Substitutions in a minibinder against a MarR family regulator

The starting design is an 84-residue minibinder that lays three helices against a mostly helical surface of its target, a MarR family transcriptional regulator from Rhodobacterales.

Target sequence: MRKERPGLADRDADLRALVSYNVKRANSALMGDVERLVGRFGLRRTTFSALSVIAANGGIRQSDVAEVLAIERPNLVQILDEVQRAGWIERVRDGADKRVYLLNATPAGLARLAEADAVLRAYDARLTRGMSDAERATLIAALRRVEESGEEAWEGLQSEPEIEDVSTT

Starting design: SKSLLEEFAEEDFSDEKVRNDDLLEINTLAFEFFAKQVAKRFKNILNAKKPSEKALKTFIELVGHLIQSAKDLIKAAKKFVKTQ

Here is the predicted structure of the unmutated complex.
Amino acid sequence: MRKERPGLADRDADLRALVSYNVKRANSALMGDVERLVGRFGLRRTTFSALSVIAANGGIRQSDVAEVLAIERPNLVQILDEVQRAGWIERVRDGADKRVYLLNATPAGLARLAEADAVLRAYDARLTRGMSDAERATLIAALRRVEESGEEAWEGLQSEPEIEDVSTT
Amino acid sequence: SKSLLEEFAEEDFSDEKVRNDDLLEINTLAFEFFAKQVAKRFKNILNAKKPSEKALKTFIELVGHLIQSAKDLIKAAKKFVKTQ
Repeated sequence: MRKERPGLADRDADLRALVSYNVKRANSALMGDVERLVGRFGLRRTTFSALSVIAANGGIRQSDVAEVLAIERPNLVQILDEVQRAGWIERVRDGADKRVYLLNATPAGLARLAEADAVLRAYDARLTRGMSDAERATLIAALRRVEESGEEAWEGLQSEPEIEDVSTT
Repeated sequence: SKSLLEEFAEEDFSDEKVRNDDLLEINTLAFEFFAKQVAKRFKNILNAKKPSEKALKTFIELVGHLIQSAKDLIKAAKKFVKTQ
């Protein structure tokens, strides 16, 4: 239960005007809960994400999973080995190019994903209790737009702007 | 024996009414997941000129999971009604 402290709620008001600050605060509040919840099903956030993408996209290439999840190739290989050892995915060589692996979720993987997904969606509904469905959808769309804009904004900032010299007294 | 979902609900919710409400919601979401998977795989079979034996076997196994999730949902619904 959060205590009310007069005046403390406003002490970061200037920071609260920043999208990036609010994203950081929300992530800090949620990160541990999500990891704990999927952990009950033998998953980590990364293995859950990989299994989810593969389940939704049967026959997906291993390289496409890495791109979709923005994960470096060596890290994805380790993640996929973990999920395969659990029996939740299978790999098949592409008939046209045997250097290419295609991925499918097994029925056991789909069953495990169904359980973890149900718990995460119930948690997500609790997080957004008091939001309408429209407000929730707007929030998700806005976060995706911020993500896209941030990638483009960084390219603009890689130009060295002139910095005012304030080191003189 | 208890499912992972029942085990999760018992550990994270102390109030029996709240626990049964959440268990009902969780089992509903799991049932919806399997229903979507079954429908997707059925459409793929209908669209294939020669559906593979593996695709048919996977579909049948998913229907089995859907049936089990419906049984679990009924069990959760009965607990929910008893605590109203």

On the binder's first helix, L4, L5 and F8 cover target F41, E115, L37 and V119, while E11 and D12 pair with target R40 and R36. The second helix rests I26, L29, F33 and F34 along the target's alanine-rich stretch from L110 to A122. The third sits over target P107, L110 and A111. All structures and changes in binding described here are computed, not measured. The starting design serves as the first running best.

After the Q37Y substitution, does predicted binding to the target go down? No, it stays about level. Q37, on the binder's second helix, only grazes target A55 and L110, whereas the larger tyrosine rests against both. The added contact brings no clear benefit, and glutamine stays.

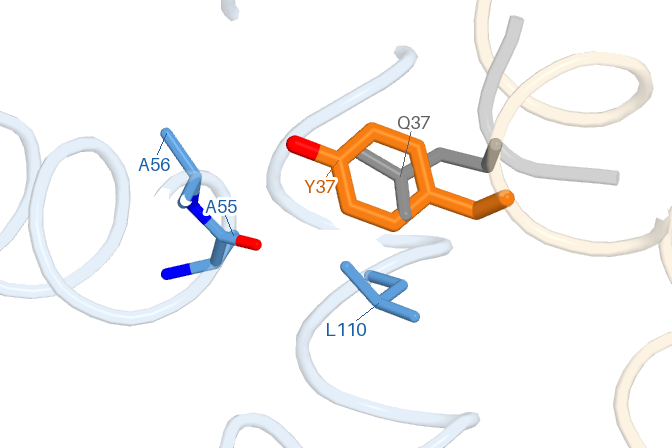
Q37Y beside target A55, A56 and L110, with the old side chain in gray, the new one in orange and target residues in blue. Here and below, any dashes link polar atoms that lie close in one sampled model; only those that persist from model to model count as bonds in the text.

Is the effect of F8Q on predicted affinity positive, negative or null? Negative. F8, on the first helix, lies against target L37 and V119, and with glutamine there the binder has no reliable modelled placement. A polar amide is probably a poor cover for these hydrophobic side chains. F8 is kept.

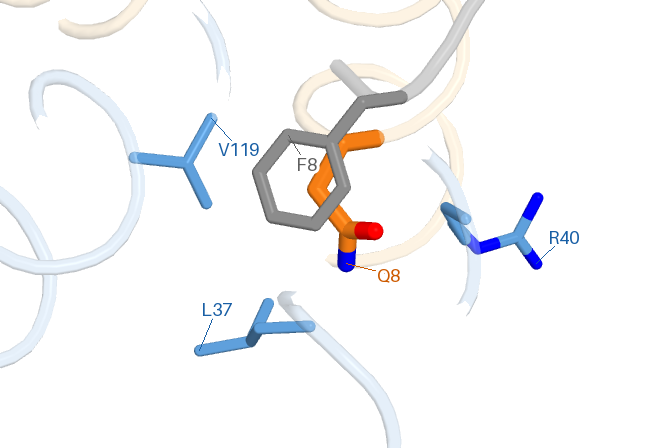
F8Q with target L37, R40 and V119.

Does E7D raise, lower or preserve computed binding? It preserves it. Glutamate at this first-helix position just brushes target R40, and aspartate does the same. Shortening a peripheral side chain while keeping its charge appears to matter little, and the running best is unchanged.

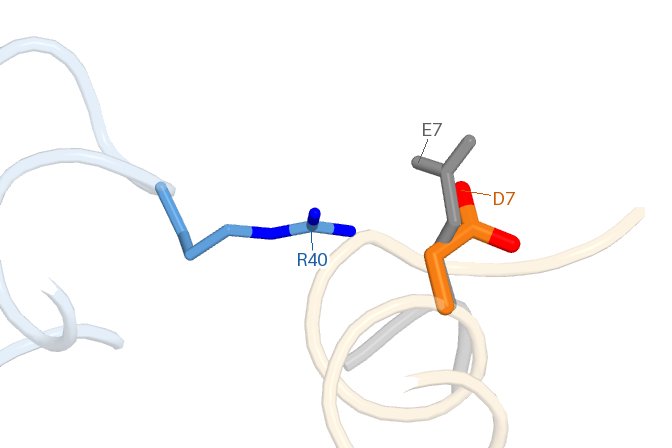
E7D with target R40.

How does E32W alter the way the binder is predicted to recognise the target? Recognition worsens. E32, on the second helix, has no lasting contact with the target, yet the tryptophan candidate cannot be placed with any certainty. The contacts do not explain this result, and the substitution is dropped.

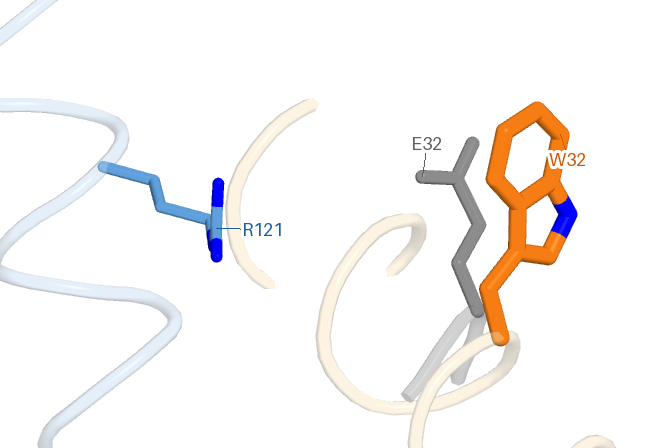
E32W with target R121.

Which describes the predicted binding of the L5S candidate: better, worse or a tie? Worse. L5, on the first helix, sits against target F41 and E115, and the serine version yields no dependable bound arrangement. Small, polar serine presumably cannot replace the nonpolar surface that leucine offers the aromatic ring. L5 remains.

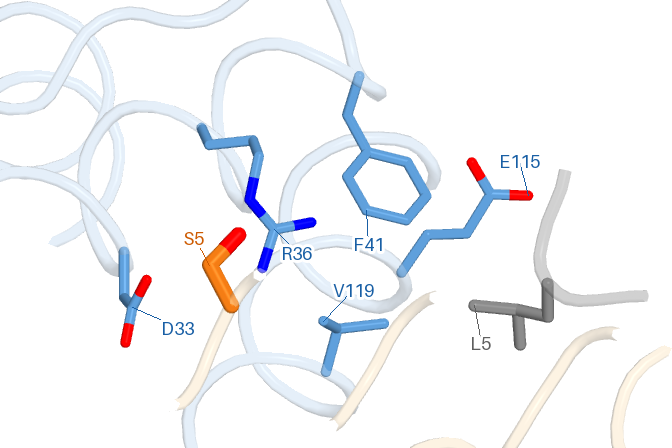
L5S, laid onto the earlier design's pose, with target D33, R36, F41, E115 and V119.

Would you agree that the F34L candidate is a better predicted binder than the running best? Yes, it is predicted to bind far better. F34, on the second helix, contacts target A111 and A114, and leucine keeps both while also reaching L110. Elsewhere, binder A30, Q37 and L62 gain contacts with target A114, L110 and P107 respectively, while binder E25 leaves target A122. One reading is that the smaller side chain lets the helices settle closer against this alanine-rich surface. F34L is carried forward.

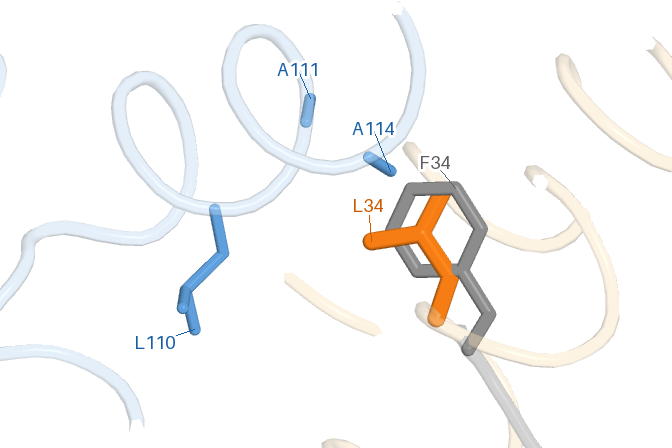
F34L with target L110, A111 and A114.

Does modelled binding fall after L62E? Yes, it falls. L62, on the third helix, touches target P107 and L110. Glutamate touches both as well, though binder L34 loses target A111. The likely cost is a charged group held against nonpolar partners, which offer nothing to replace the water it gives up. Leucine is retained.

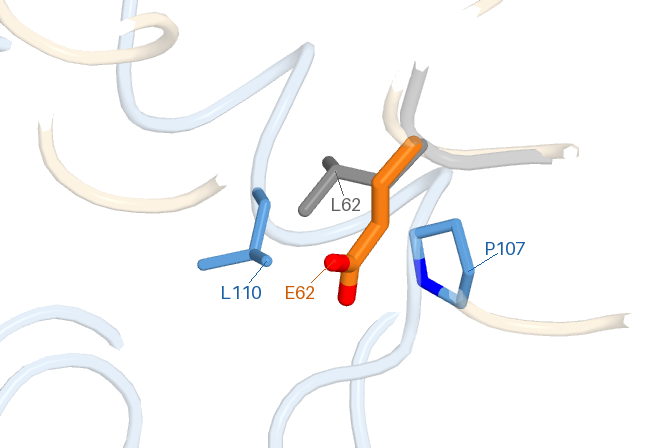
L62E with target P107 and L110.

Is F13Q expected to have a positive, negative or null effect on affinity? Essentially null. Although this binder loop residue touches target R126 in the starting design, it has no persistent partner in the running best, and glutamine finds none either. Binder I26 loses its contact with target A118 at no evident cost. The candidate is set aside.

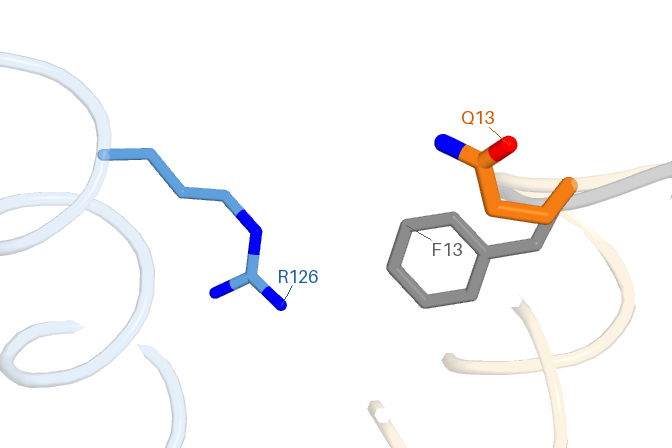
F13Q with target R126.

Is predicted binding raised, lowered or preserved by E11D? It is preserved. Both acids at this first-helix position lie against target R40 and form a salt bridge with it, so the shorter one evidently reaches far enough. A new salt bridge between binder E25 and target R126 brings no clear advantage, and E11 stays.

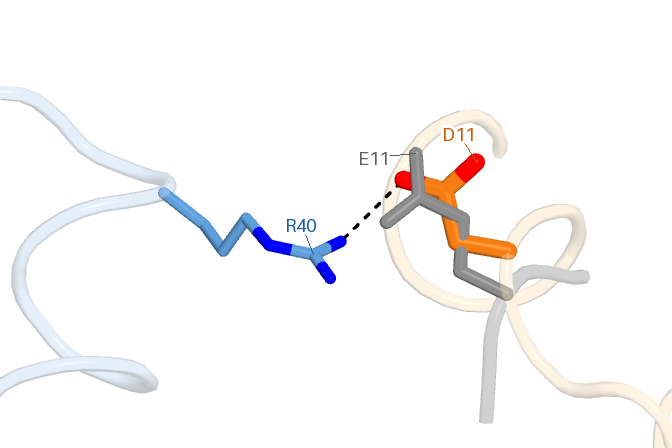
E11D with target R40.

What does L4E do to modelled recognition of the target? Recognition is about unchanged. L4, on the first helix, leans on target F41 and R112. Glutamate trades that packing for a salt bridge with R112, but also comes near the negative charge of target E115, and binder L34 loses target A111. The gains and losses may cancel. The running best keeps L4.

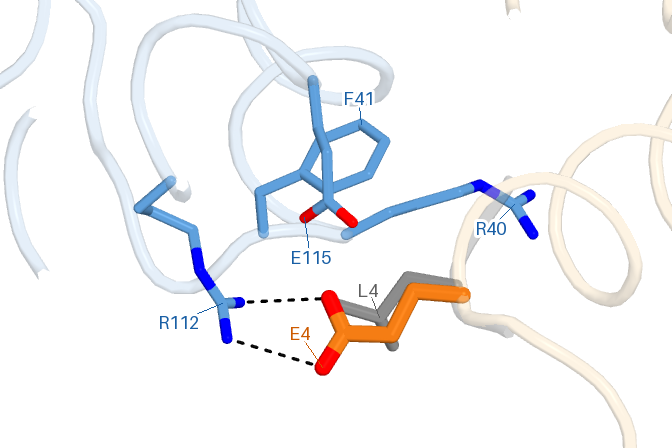
L4E with target R40, F41, R112 and E115.

In computed binding, is the H65Y candidate better, worse or tied? Tied. H65, on the third helix, meets target P107 and A111. Tyrosine keeps these and adds A108, while binder L34 slips away from target A111. As at binder position 37, a tyrosine extends the contact without a clear return, and it is not adopted.

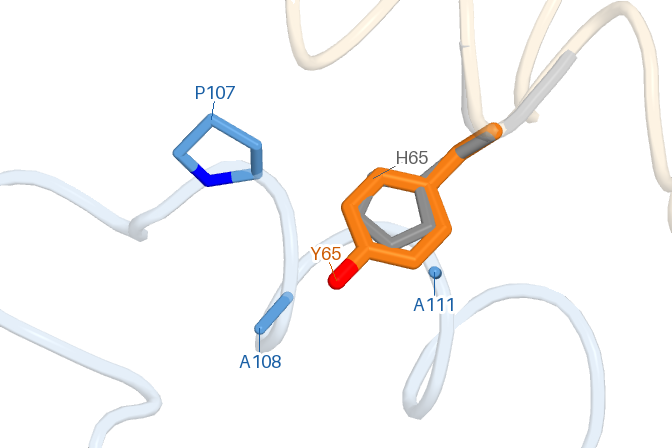
H65Y with target P107, A108 and A111.

Would you agree that the T58D candidate is a better predicted binder than the running best? Yes, it is predicted to bind better. T58, on the third helix, rests on target P107. Aspartate holds that contact but sits near the like charge of target E90, and binder L34 loses target A111. Both changes look unfavorable, so the contacts leave the gain unexplained. T58D joins F34L in the running best.

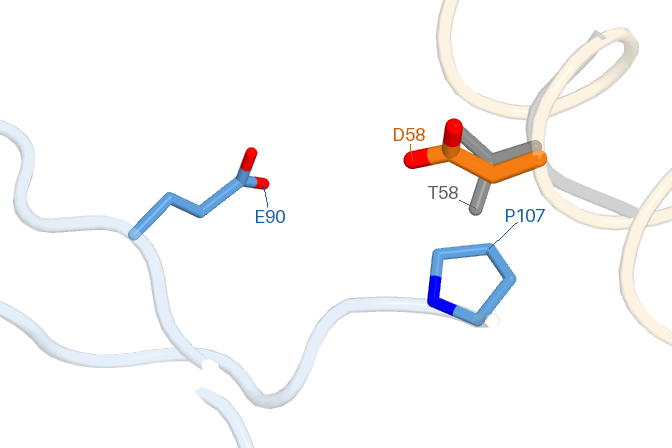
T58D with target E90 and P107.

When E11D is made in this new running best, does predicted binding go down? No, it stays level again. Aspartate keeps the salt bridge to target R40 and also lies against that side chain. Binder L4 picks up target R112, while binder F13 loses a contact with target R126 that comes and goes between models. Either acid seems to serve, and E11 remains.

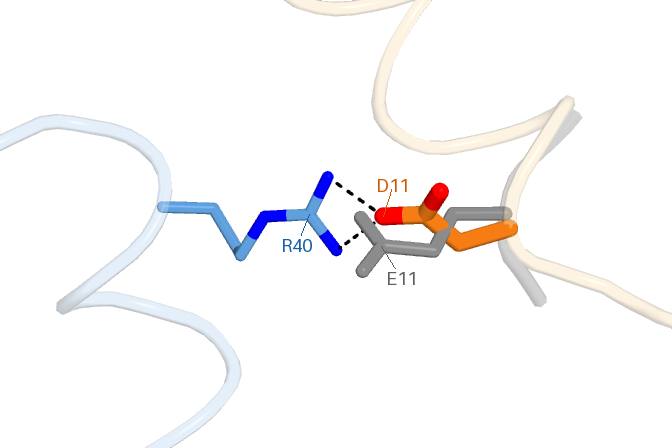
E11D shown beside target R40.

Is the computed effect of F8M on affinity positive, negative or null? About null. Phenylalanine contacts target L37 and V119, whereas methionine contacts R40, F41 and V119. Binder F13 and L29 also lose target R126 and R121 respectively. Taken with the poorer glutamine candidate, this suggests that binder position 8 needs a sizeable hydrophobic side chain, though not necessarily a ring. F8 stays in place.

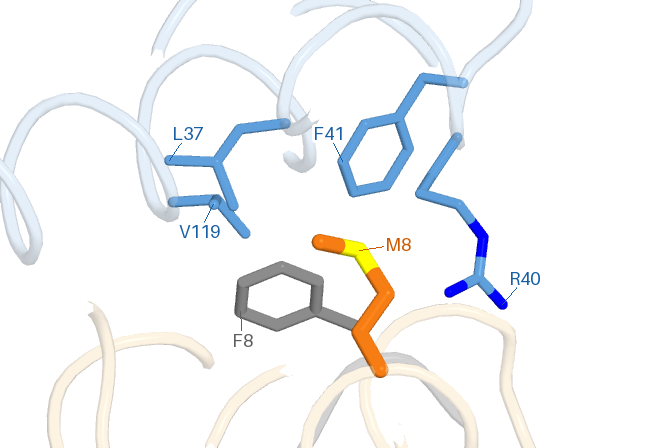
F8M with target L37, R40, F41 and V119.

Is E25I expected to raise, lower or preserve binding? To preserve it. E25, on the second helix, only skims target A122 and A125, and isoleucine makes no sustained contact at all. A hydrophobic side chain probably has little to offer where it meets no surface to bury. The running best stands.

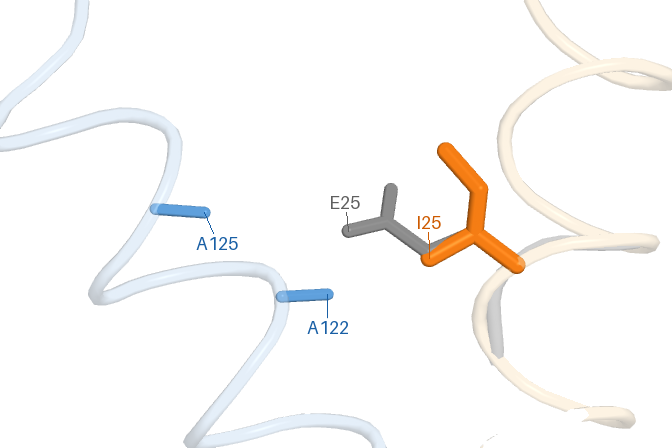
E25I with target A122 and A125.

How does D12E change the binder's predicted recognition of the target? Recognition improves. In the running best, D12 on the first helix lacks its starting salt bridge and merely brushes target L37. Glutamate forms salt bridges with target R36 and R40 and lies along R40, plausibly because its extra methylene group brings the charge within reach of both. Binder L4 and F8 gain target R112 and F41 respectively, while binder L29 loses target R121. D12E is carried forward.

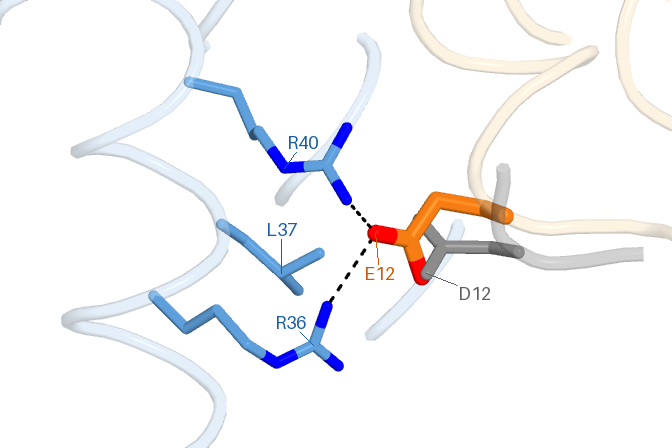
D12E with target R36, L37 and R40.

The best design overall combines F34L, T58D and D12E, and it is predicted to bind far better than the starting design.

Final design: SKSLLEEFAEEEFSDEKVRNDDLLEINTLAFEFLAKQVAKRFKNILNAKKPSEKALKDFIELVGHLIQSAKDLIKAAKKFVKTQ

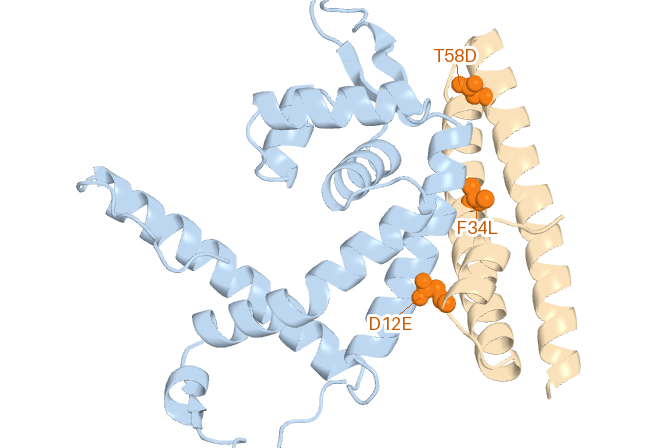
The final complex, with the target in pale blue, the binder in pale orange and the side chains that differ from the start as orange spheres.

Against this target, the predictions favor closely fitted hydrophobic patches bordered by complementary charges. On the binder's first helix, that means leucine at position 5 and phenylalanine or methionine at 8, facing the patch around target F41 and V119. Beside them, target R36 and R40 favor acids: either one at binder position 11, and the longer glutamate at 12.

Along target P107 to V119, the predictions favor leucine over phenylalanine at binder position 34 by a large margin, and leucine over glutamate at 62. Aspartate is preferred to threonine at 58, for unclear reasons. Binder I26, L29, A30 and F33 extend the modelled hydrophobic face, D22 and K54 pair with target R126 and E90, and binder K40 and R41 form hydrogen bonds to the target's backbone, although no candidate tests these positions.

The predictions argue against polar replacements at binder positions 5 and 8, an acid at 62 and tryptophan at 32. They give no clear reward for tyrosine at 37 or 65, or for the changes tried at 4, 7, 13 and 25. What they favor is a side chain whose size, reach and polarity match the surface it faces.